Target, a bacterial NUDIX hydrolase: MAEAEFARPIVTVDIVLLTLHEGKLCVALLQRPAEPFAGVPALIGGYVHTDEDPDAEAVARRILRSKAGLEGIFFEQLRTFASARRDPRDWSVSIAYFALVPRGALEGSASLLELRPVEAAGKLPFDHNEIVDAALERLRGKGAYSTIPARLLPAVFTMSELQAVYETVMGERLDPSAFRRKINDLDLLEVVEGEKRQTERARRPTTLYRLKTPIAVFDRRL

Starting design, a 64-residue minibinder: SEERRRRLRAELLALARRLIEKARRNGGMEEAFEFARSVIENQSDDPDIVDLEANIRYVRRLLR

Folding the sequences together gives this model.
């Protein structure tokens, strides 16, 4: 059709899949199966399949399922990364997302994912380092004003585990009493009845919590 | 489909072999040579059709 006679870029979705591993925020990588950069670890991603994917979110969901074995997790679009030089083959577009999962969700026996600390990810193919940086900026910016960082935890957690996640994401120490007061004032958590963690060193069992809603956003910085 | 995937893979391999020959005859084509060699050596078991089509278009441009 003459009205569409211009080059069609390569269109992909790439996902910065983040988890906590050994106390560090890590990105999940997968070795590329083909050129360019065959065998080199890269962000999990894939091409838009126009015959099956109705939109970019569907592409992201398909990739999370097929490459990481994940469903029903938090993920959010970052922005597009588009240029003539990011892919050596052609003009290309990445519709980039980031996703957060508890470490346990990635312990499937068939997973070939490599976890690297985001501060030590090394040189990645294409512009993937730039995409990781954008995801970190988004997570840190939104993390201070939302429960998004809690999506790195299992559904049930302690207050100290929640605080540790925020400290890791935000890159700063928080006062435990102030943190607890802010969380309580925002009414974000519900107590999980019938189970409490007890240790021989604790004077009382440790309370377990869950989020009242999947995501909450608030006006004040934590 | 599997049949289309097989056809595209075969086409890509044939083109990559031609690119290797062109690069051996012509200086200044080191990146094209390495790309073509790696295509031949590192084919995946289940390549994405979009990836195959992109690589075919790229190799064809380098052959001109």
């Amino acid at each position: 059709m003459a009205e569409a006679e211009f080059a069609r870029p390569i269109v992909t979705v790439d996902i910065v899949l983040l988890t906590l591993h050994e106390g560090k925020l890590c990105v999940a990588l997968l070795q590329r199966p083909a050129e360019p950069f065959a065998g080199v670890p890269a962000l999990i991603g894939g091409y838009v399949h126009t015959d099956e994917d109705p939109d970019a979110e569907a592409v992201a969901r398909r990739i999370l399922r097929s490459k990481a074995g994940l469903e029903g997790i938090f993920f959010e679009q970052l922005r597009t990364f588009a240029s003539a030089r990011r892919d050596p083959r052609d003009w290309s577009v990445s519709i980039a997302y980031f996703a957060l999962v508890p470490r346990g969700a990635l312990e499937g026996s068939a997973s070939l994912l490599e976890l690297r600390p985001v501060e030590a990810a090394g040189k990645l193919p294409f512009d993937h380092n730039e995409i990781v940086d954008a995801a970190l900026e988004r997570l840190r910016g939104k993390g201070a004003y939302s429960t998004i960082p809690a999506r790195l935890l299992p559904a049930v957690f302690t207050m100290s585990e929640l605080q540790a996640v925020y400290e890791t994401v935000m890159g700063e120490r928080l006062d435990p009493s102030a943190f607890r007061r802010k969380i309580n004032d925002l009414d974000l958590l519900e107590v999980v009845e019938g189970e409490k963690r007890q240790t021989e060193r604790a004077r009382r069992p440790t309370t377990l919590y869950r989020l009242k809603t999947p995501i909450a956003v608030f006006d004040r910085r934590l | 489909s599997e049949e289309r995937r097989r056809r595209l893979r075969a086409e890509l391999l044939a083109l990559a072999r031609r690119l290797i020959e062109k690069a051996r005859r012509n200086g200044g084509m080191e990146e094209a040579f390495e790309f073509a060699r790696s295509v031949i050596e590192n084919q995946s078991d289940d390549p994405d059709i979009v990836d195959l089509e992109a690589n075919i278009r790229y190799v064809r441009r380098l052959l001109r």

The site combines strand residues of the target, including I10 and Y47, with loops that carry P33 through A38, H49, R89 and D90. The binder meets it with helix 2, helix 3 and the loop between them. All structures here are computer models, and every effect on binding is predicted from those models rather than measured. Each round is built on the working design, the best variant so far, and compared with it.

Round 1 makes the edit N55Q, and predicted binding is greatly reduced. On helix 3, N55 hydrogen-bonds both to the backbone of target E35 and to target R89. Glutamine offers the same amide one carbon farther out, yet the variant has no reliable bound arrangement, which suggests that these bonds depend on precise reach.

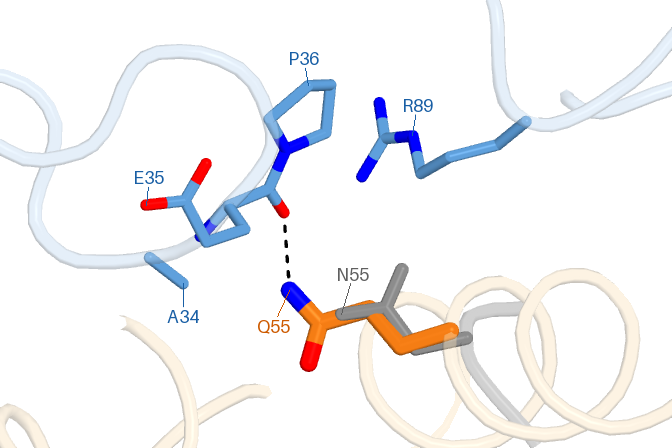
N55Q is shown with the old side chain in gray, the new one in orange, and target A34, E35, P36 and R89 in blue. Dashes in these pictures mark polar contacts in a single prediction; a bond that most other predictions lack is treated as absent in the text.

Round 2 tries D48K, which sharply reduces predicted binding. D48, in the binder's loop, rests against target Y47 and H49 and hydrogen-bonds to the histidine. With lysine, the binder cannot be placed with confidence. A long, positive side chain is probably a poor substitute for a short hydrogen-bond acceptor here.

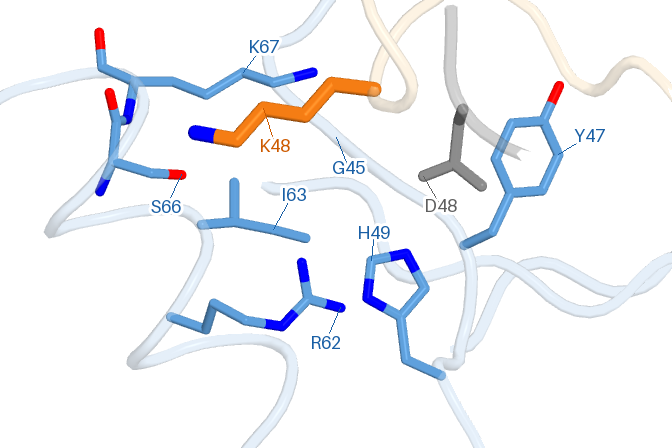
D48K is overlaid on the earlier design's pose, near target Y47 and H49.

With V50S in round 3, predicted binding is reduced. V50, on helix 3, lies against target Y47. Serine still touches that ring, but binder A54 loses its contact with target I10. The smaller, polar side chain likely covers the tyrosine less well and may let the helix shift.

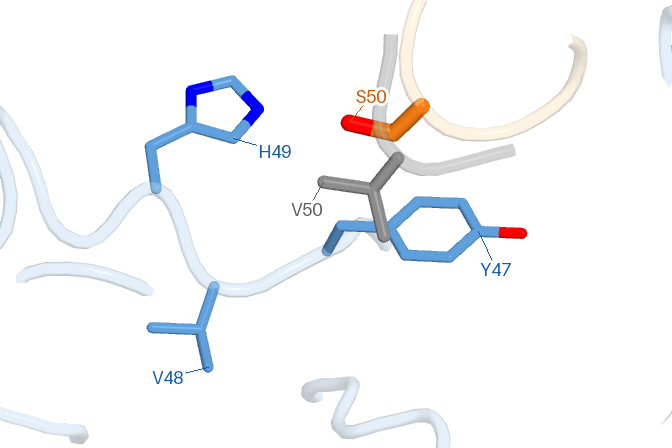
V50S appears beside target Y47, V48 and H49.

Round 4 pairs D48T with D51L, and predicted binding is much reduced. Besides replacing the loop aspartate that bonds to target H49, this removes a helix 3 carboxylate that hydrogen-bonds to target Y47 and forms a salt bridge with target R89. No dependable complex emerges, and the loss cannot be divided between the two edits.

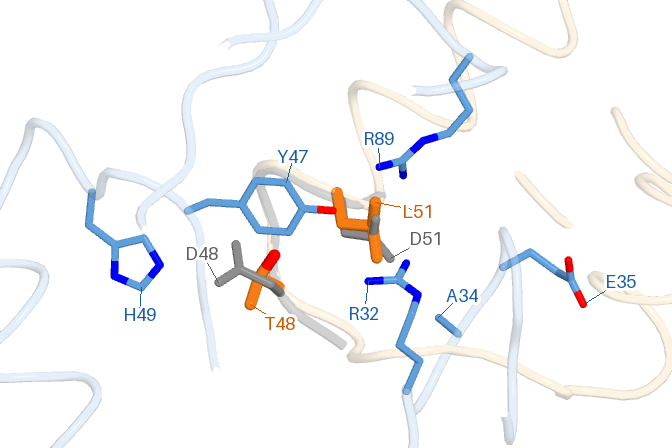
D48T and D51L are superimposed on the earlier pose, with target Y47, H49 and R89.

In round 5, A54Y reduces predicted binding. The alanine's methyl group, on helix 3, touches target I10, whereas the tyrosine variant has no clear placement. A large, rigid ring with a polar tip may fit poorly in the space beside that isoleucine.

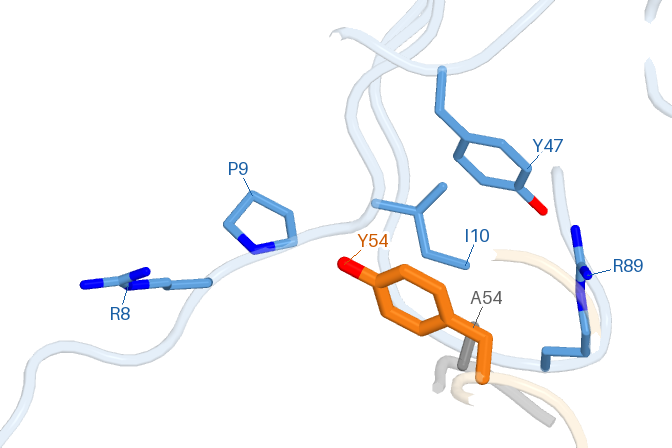
A54Y is drawn with target R8, I10, Y47 and R89.

Round 6 introduces S38Y, and predicted binding is strongly reduced. S38, on helix 2, sits against target E35 and hydrogen-bonds to it. The tyrosine variant's position is uncertain, plausibly because the helix runs too close to this target loop to admit an aromatic ring.

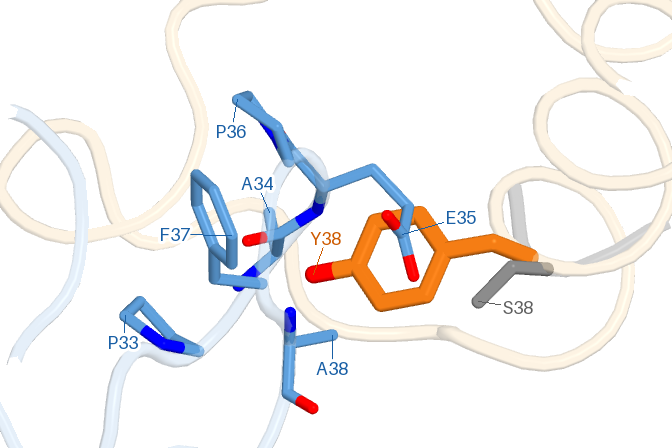
S38Y is laid onto the earlier pose beside target residues P33 through A38.

The edit in round 7 is D51T, and predicted binding is greatly reduced. The aspartate engages target Y47 and R89, but with threonine no trustworthy interface forms. Threonine can hydrogen-bond but is neutral and branched, so it probably cannot replace the carboxylate's pairing with arginine. Unlike round 4, this isolates position 51.

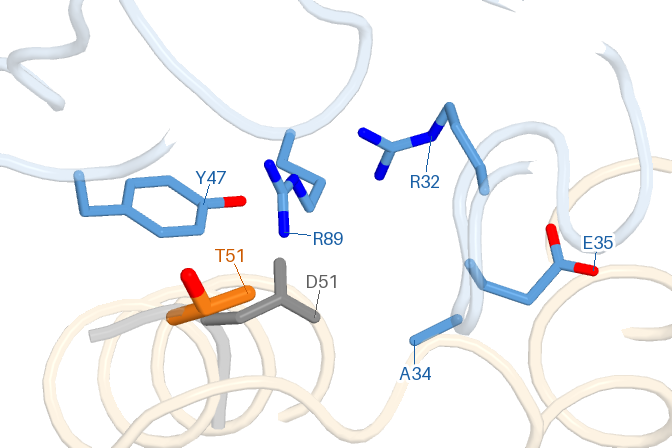
D51T is set on the earlier pose among target R32, E35, Y47 and R89.

Round 8 tests N42Y, which leaves predicted binding far reduced. N42, in the binder's loop, lies against target A38, and the tyrosine variant yields no convincing complex. Crowding is a possible cause, although the single original contact does little to explain so large an effect.

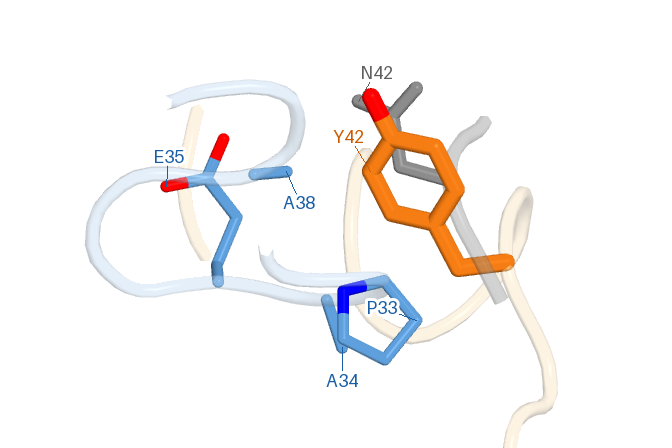
N42Y is shown near target P33, A34, E35 and A38.

Round 9 makes N55D, and predicted binding is sharply reduced. Aspartate is about the size of asparagine but lacks the amide NH2 that can donate a hydrogen bond to the backbone of target E35. It also brings a negative charge near that glutamate. Either change could explain why the binder has no settled placement, despite the possible attraction to target R89.

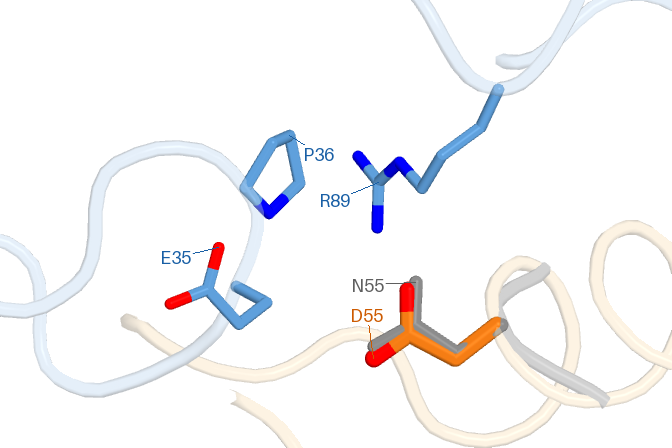
N55D is overlaid on the earlier pose with target E35, P36 and R89.

Round 10 tries S38G, and predicted binding is improved. The serine's hydrogen bond to target E35 disappears, and glycine only grazes that residue, so the contacts alone do not explain the gain. Together with S38Y, the result suggests that clearance matters more here than a side-chain bond. S38G is carried into the working design.

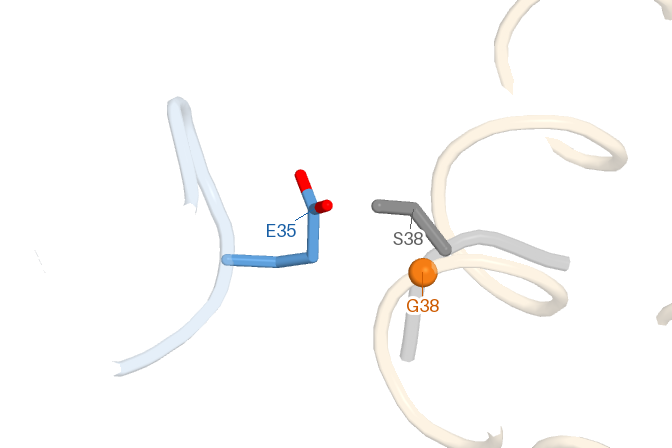
S38G is drawn next to target E35.

With D51K in round 11, predicted binding is heavily reduced. The acid that bonds to target Y47 and R89 gives way to a positive side chain, and the model no longer docks the binder reliably. Losing the salt bridge is the likely cause, perhaps compounded by repulsion from the arginine.

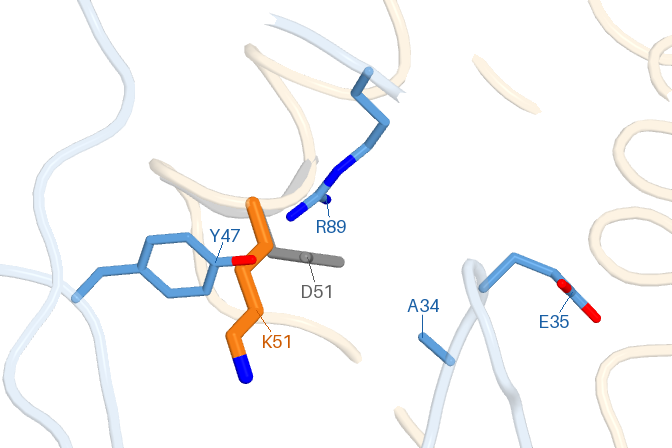
D51K is placed on the earlier pose near target E35, Y47 and R89.

Round 12 makes F35Y, leaving predicted binding essentially unchanged. Binder F35, on helix 2, lies across target E35 and P36, while tyrosine keeps only the E35 contact. Either ring appears acceptable, and the added hydroxyl brings no evident benefit. The working design keeps F35.

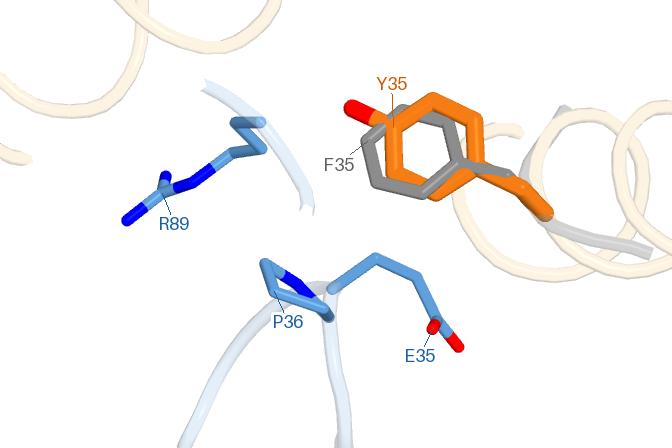
F35Y appears with target E35, P36 and R89.

Round 13 combines F35N and N42T, and predicted binding is greatly reduced. Where the phenylalanine covers target E35 and P36, asparagine scarcely reaches E35. Binder T42 preserves the contact with target A38, while binder N55 loses its hydrogen bond to target R89. These changes point toward the missing ring, but neither edit is tested alone, so the threonine may share responsibility.

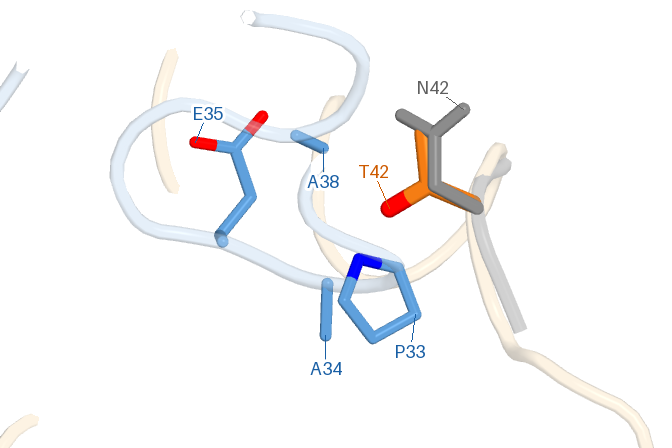
N42T is shown beside target P33, A34, E35 and A38.

In round 14, D51M strongly reduces predicted binding. Methionine could in principle lie against target Y47, but it cannot reproduce the aspartate's hydrogen bond to that residue or its salt bridge with target R89. The lack of a credible complex suggests that nonpolar contact is not enough at this position.

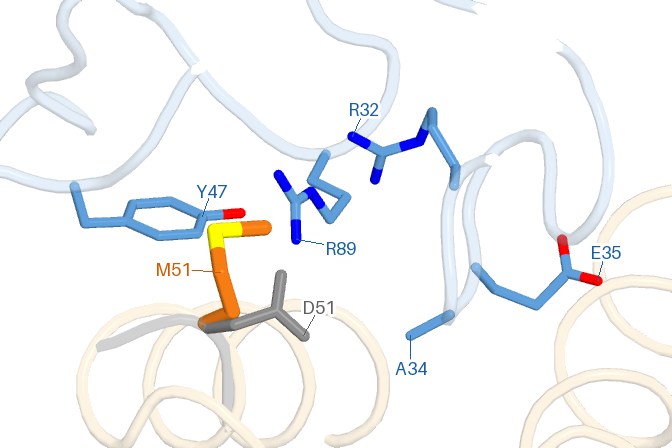
D51M is superimposed on the earlier pose among target R32, Y47 and R89.

Round 15 introduces R61P, and predicted binding is much reduced. In the working design, R61 reaches from helix 3 to hydrogen-bond with the backbone of target R89. Proline cannot make that bond and also tends to distort helices. Either effect may account for the variant's uncertain placement.

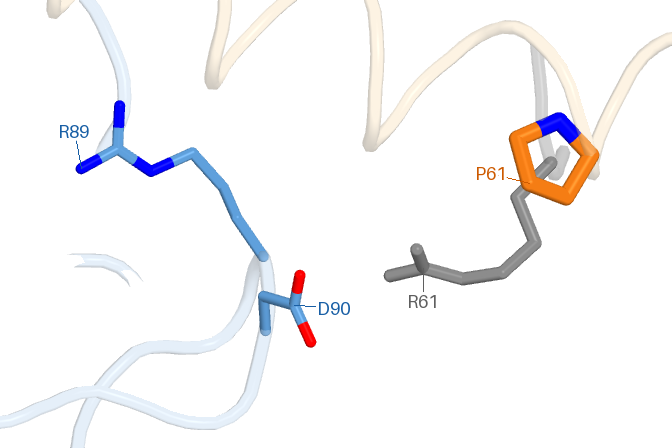
R61P is laid onto the earlier pose next to target R89 and D90.

Round 16 tests A54I, which improves predicted binding. Alanine touches only target I10, whereas isoleucine reaches target I10, Y47 and R89. Elsewhere, binder N42 gains a hydrogen bond to target E35, and binder D48 stops resting on target Y47. A medium-sized aliphatic group seems to fill a space that alanine leaves open and tyrosine fits poorly. A54I joins S38G in the working design.

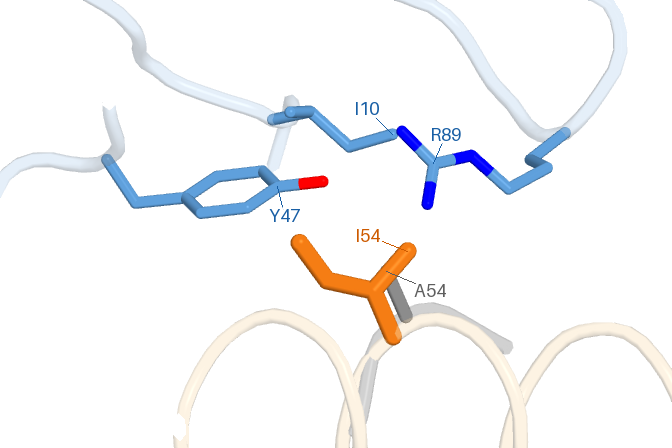
A54I is drawn among target I10, Y47 and R89.

The edit in round 17 is N55E, and predicted binding is sharply reduced. Asparagine's bonds to the target E35 backbone and R89 give way to an interface that cannot be modelled with confidence. Glutamate combines the extra length of glutamine with the charge and missing donor of aspartate, so all three results suggest a need for a short, neutral amide.

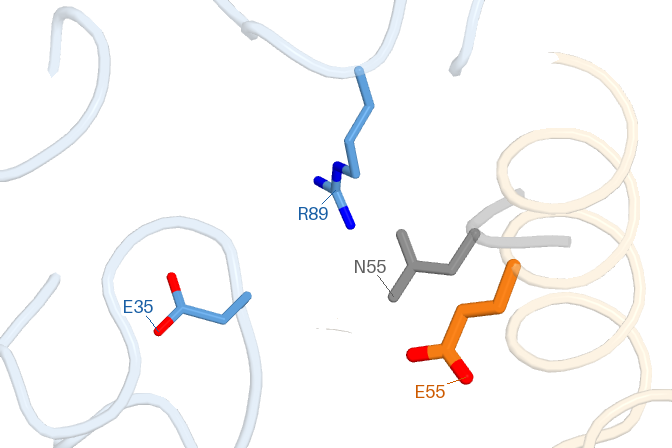
N55E appears with target E35 and R89.

Round 18 pairs P47A with D51E, and predicted binding is improved. Binder position 47, in the loop, makes no lasting target contact as either proline or alanine. E51 keeps the aspartate's interactions with target Y47 and R89 and adds a salt bridge to target R32. Binder Y58 also gains contact with target P88, while binder N42 loses its hydrogen bond to target E35. A longer acid reaching both arginines is a plausible explanation, but P47A could contribute by relaxing the loop, and no variant separates them. Both edits are carried forward.

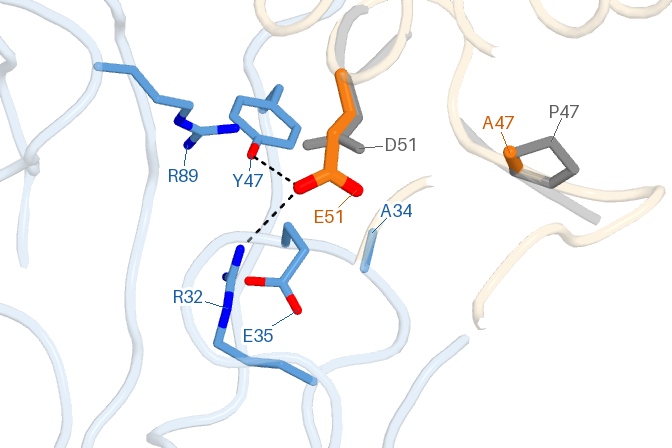
P47A and D51E are shown with target R32, E35, Y47 and R89.

The best design overall carries S38G, P47A, D51E and A54I. Its predicted binding is greatly improved over the start, and its interface is modelled with confidence.

Final design: SEERRRRLRAELLALARRLIEKARRNGGMEEAFEFARGVIENQSDDADIVELEINIRYVRRLLR

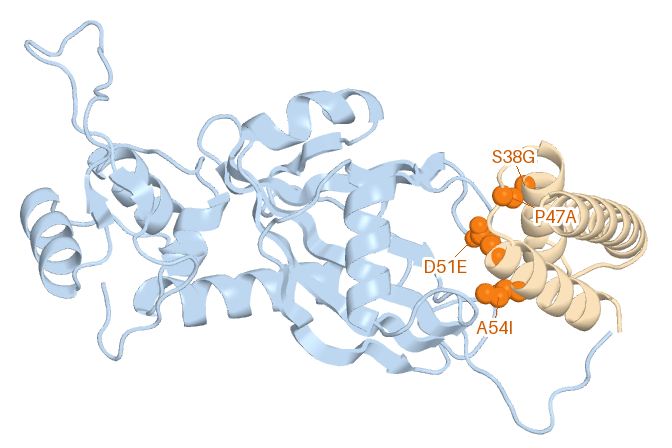
The whole final complex is shown with the target in pale blue, the binder in pale orange, and the side chains that differ from the start as orange spheres.

Against this target, the predictions favor an interface centered on binder positions 51, 54 and 55 of helix 3. Position 51 calls for an acid facing target Y47 and R89, and glutamate, tested only alongside P47A, also reaches target R32. Position 54 does best with a medium-sized hydrophobic side chain, isoleucine, against target I10, Y47 and R89. Position 55 favors asparagine, linking the target E35 backbone to R89, and even its closest chemical relatives greatly reduce predicted binding.

Around that center, the predictions favor keeping binder D48 bonded to target H49, a nonpolar V50 against target Y47, and R61 engaging the target R89 backbone and D90. In the final model, binder R57 also bonds to the target R8 backbone and D90, and binder Y58 lies on target P88 and R89, though neither position is varied. On helix 2, the preference is for glycine at 38 and probably an aromatic ring at 35. The changes to avoid are bulky rings at binder positions 38, 42 and 54, a neutral or positive residue at 51, lysine at 48, serine at 50 and proline at 61.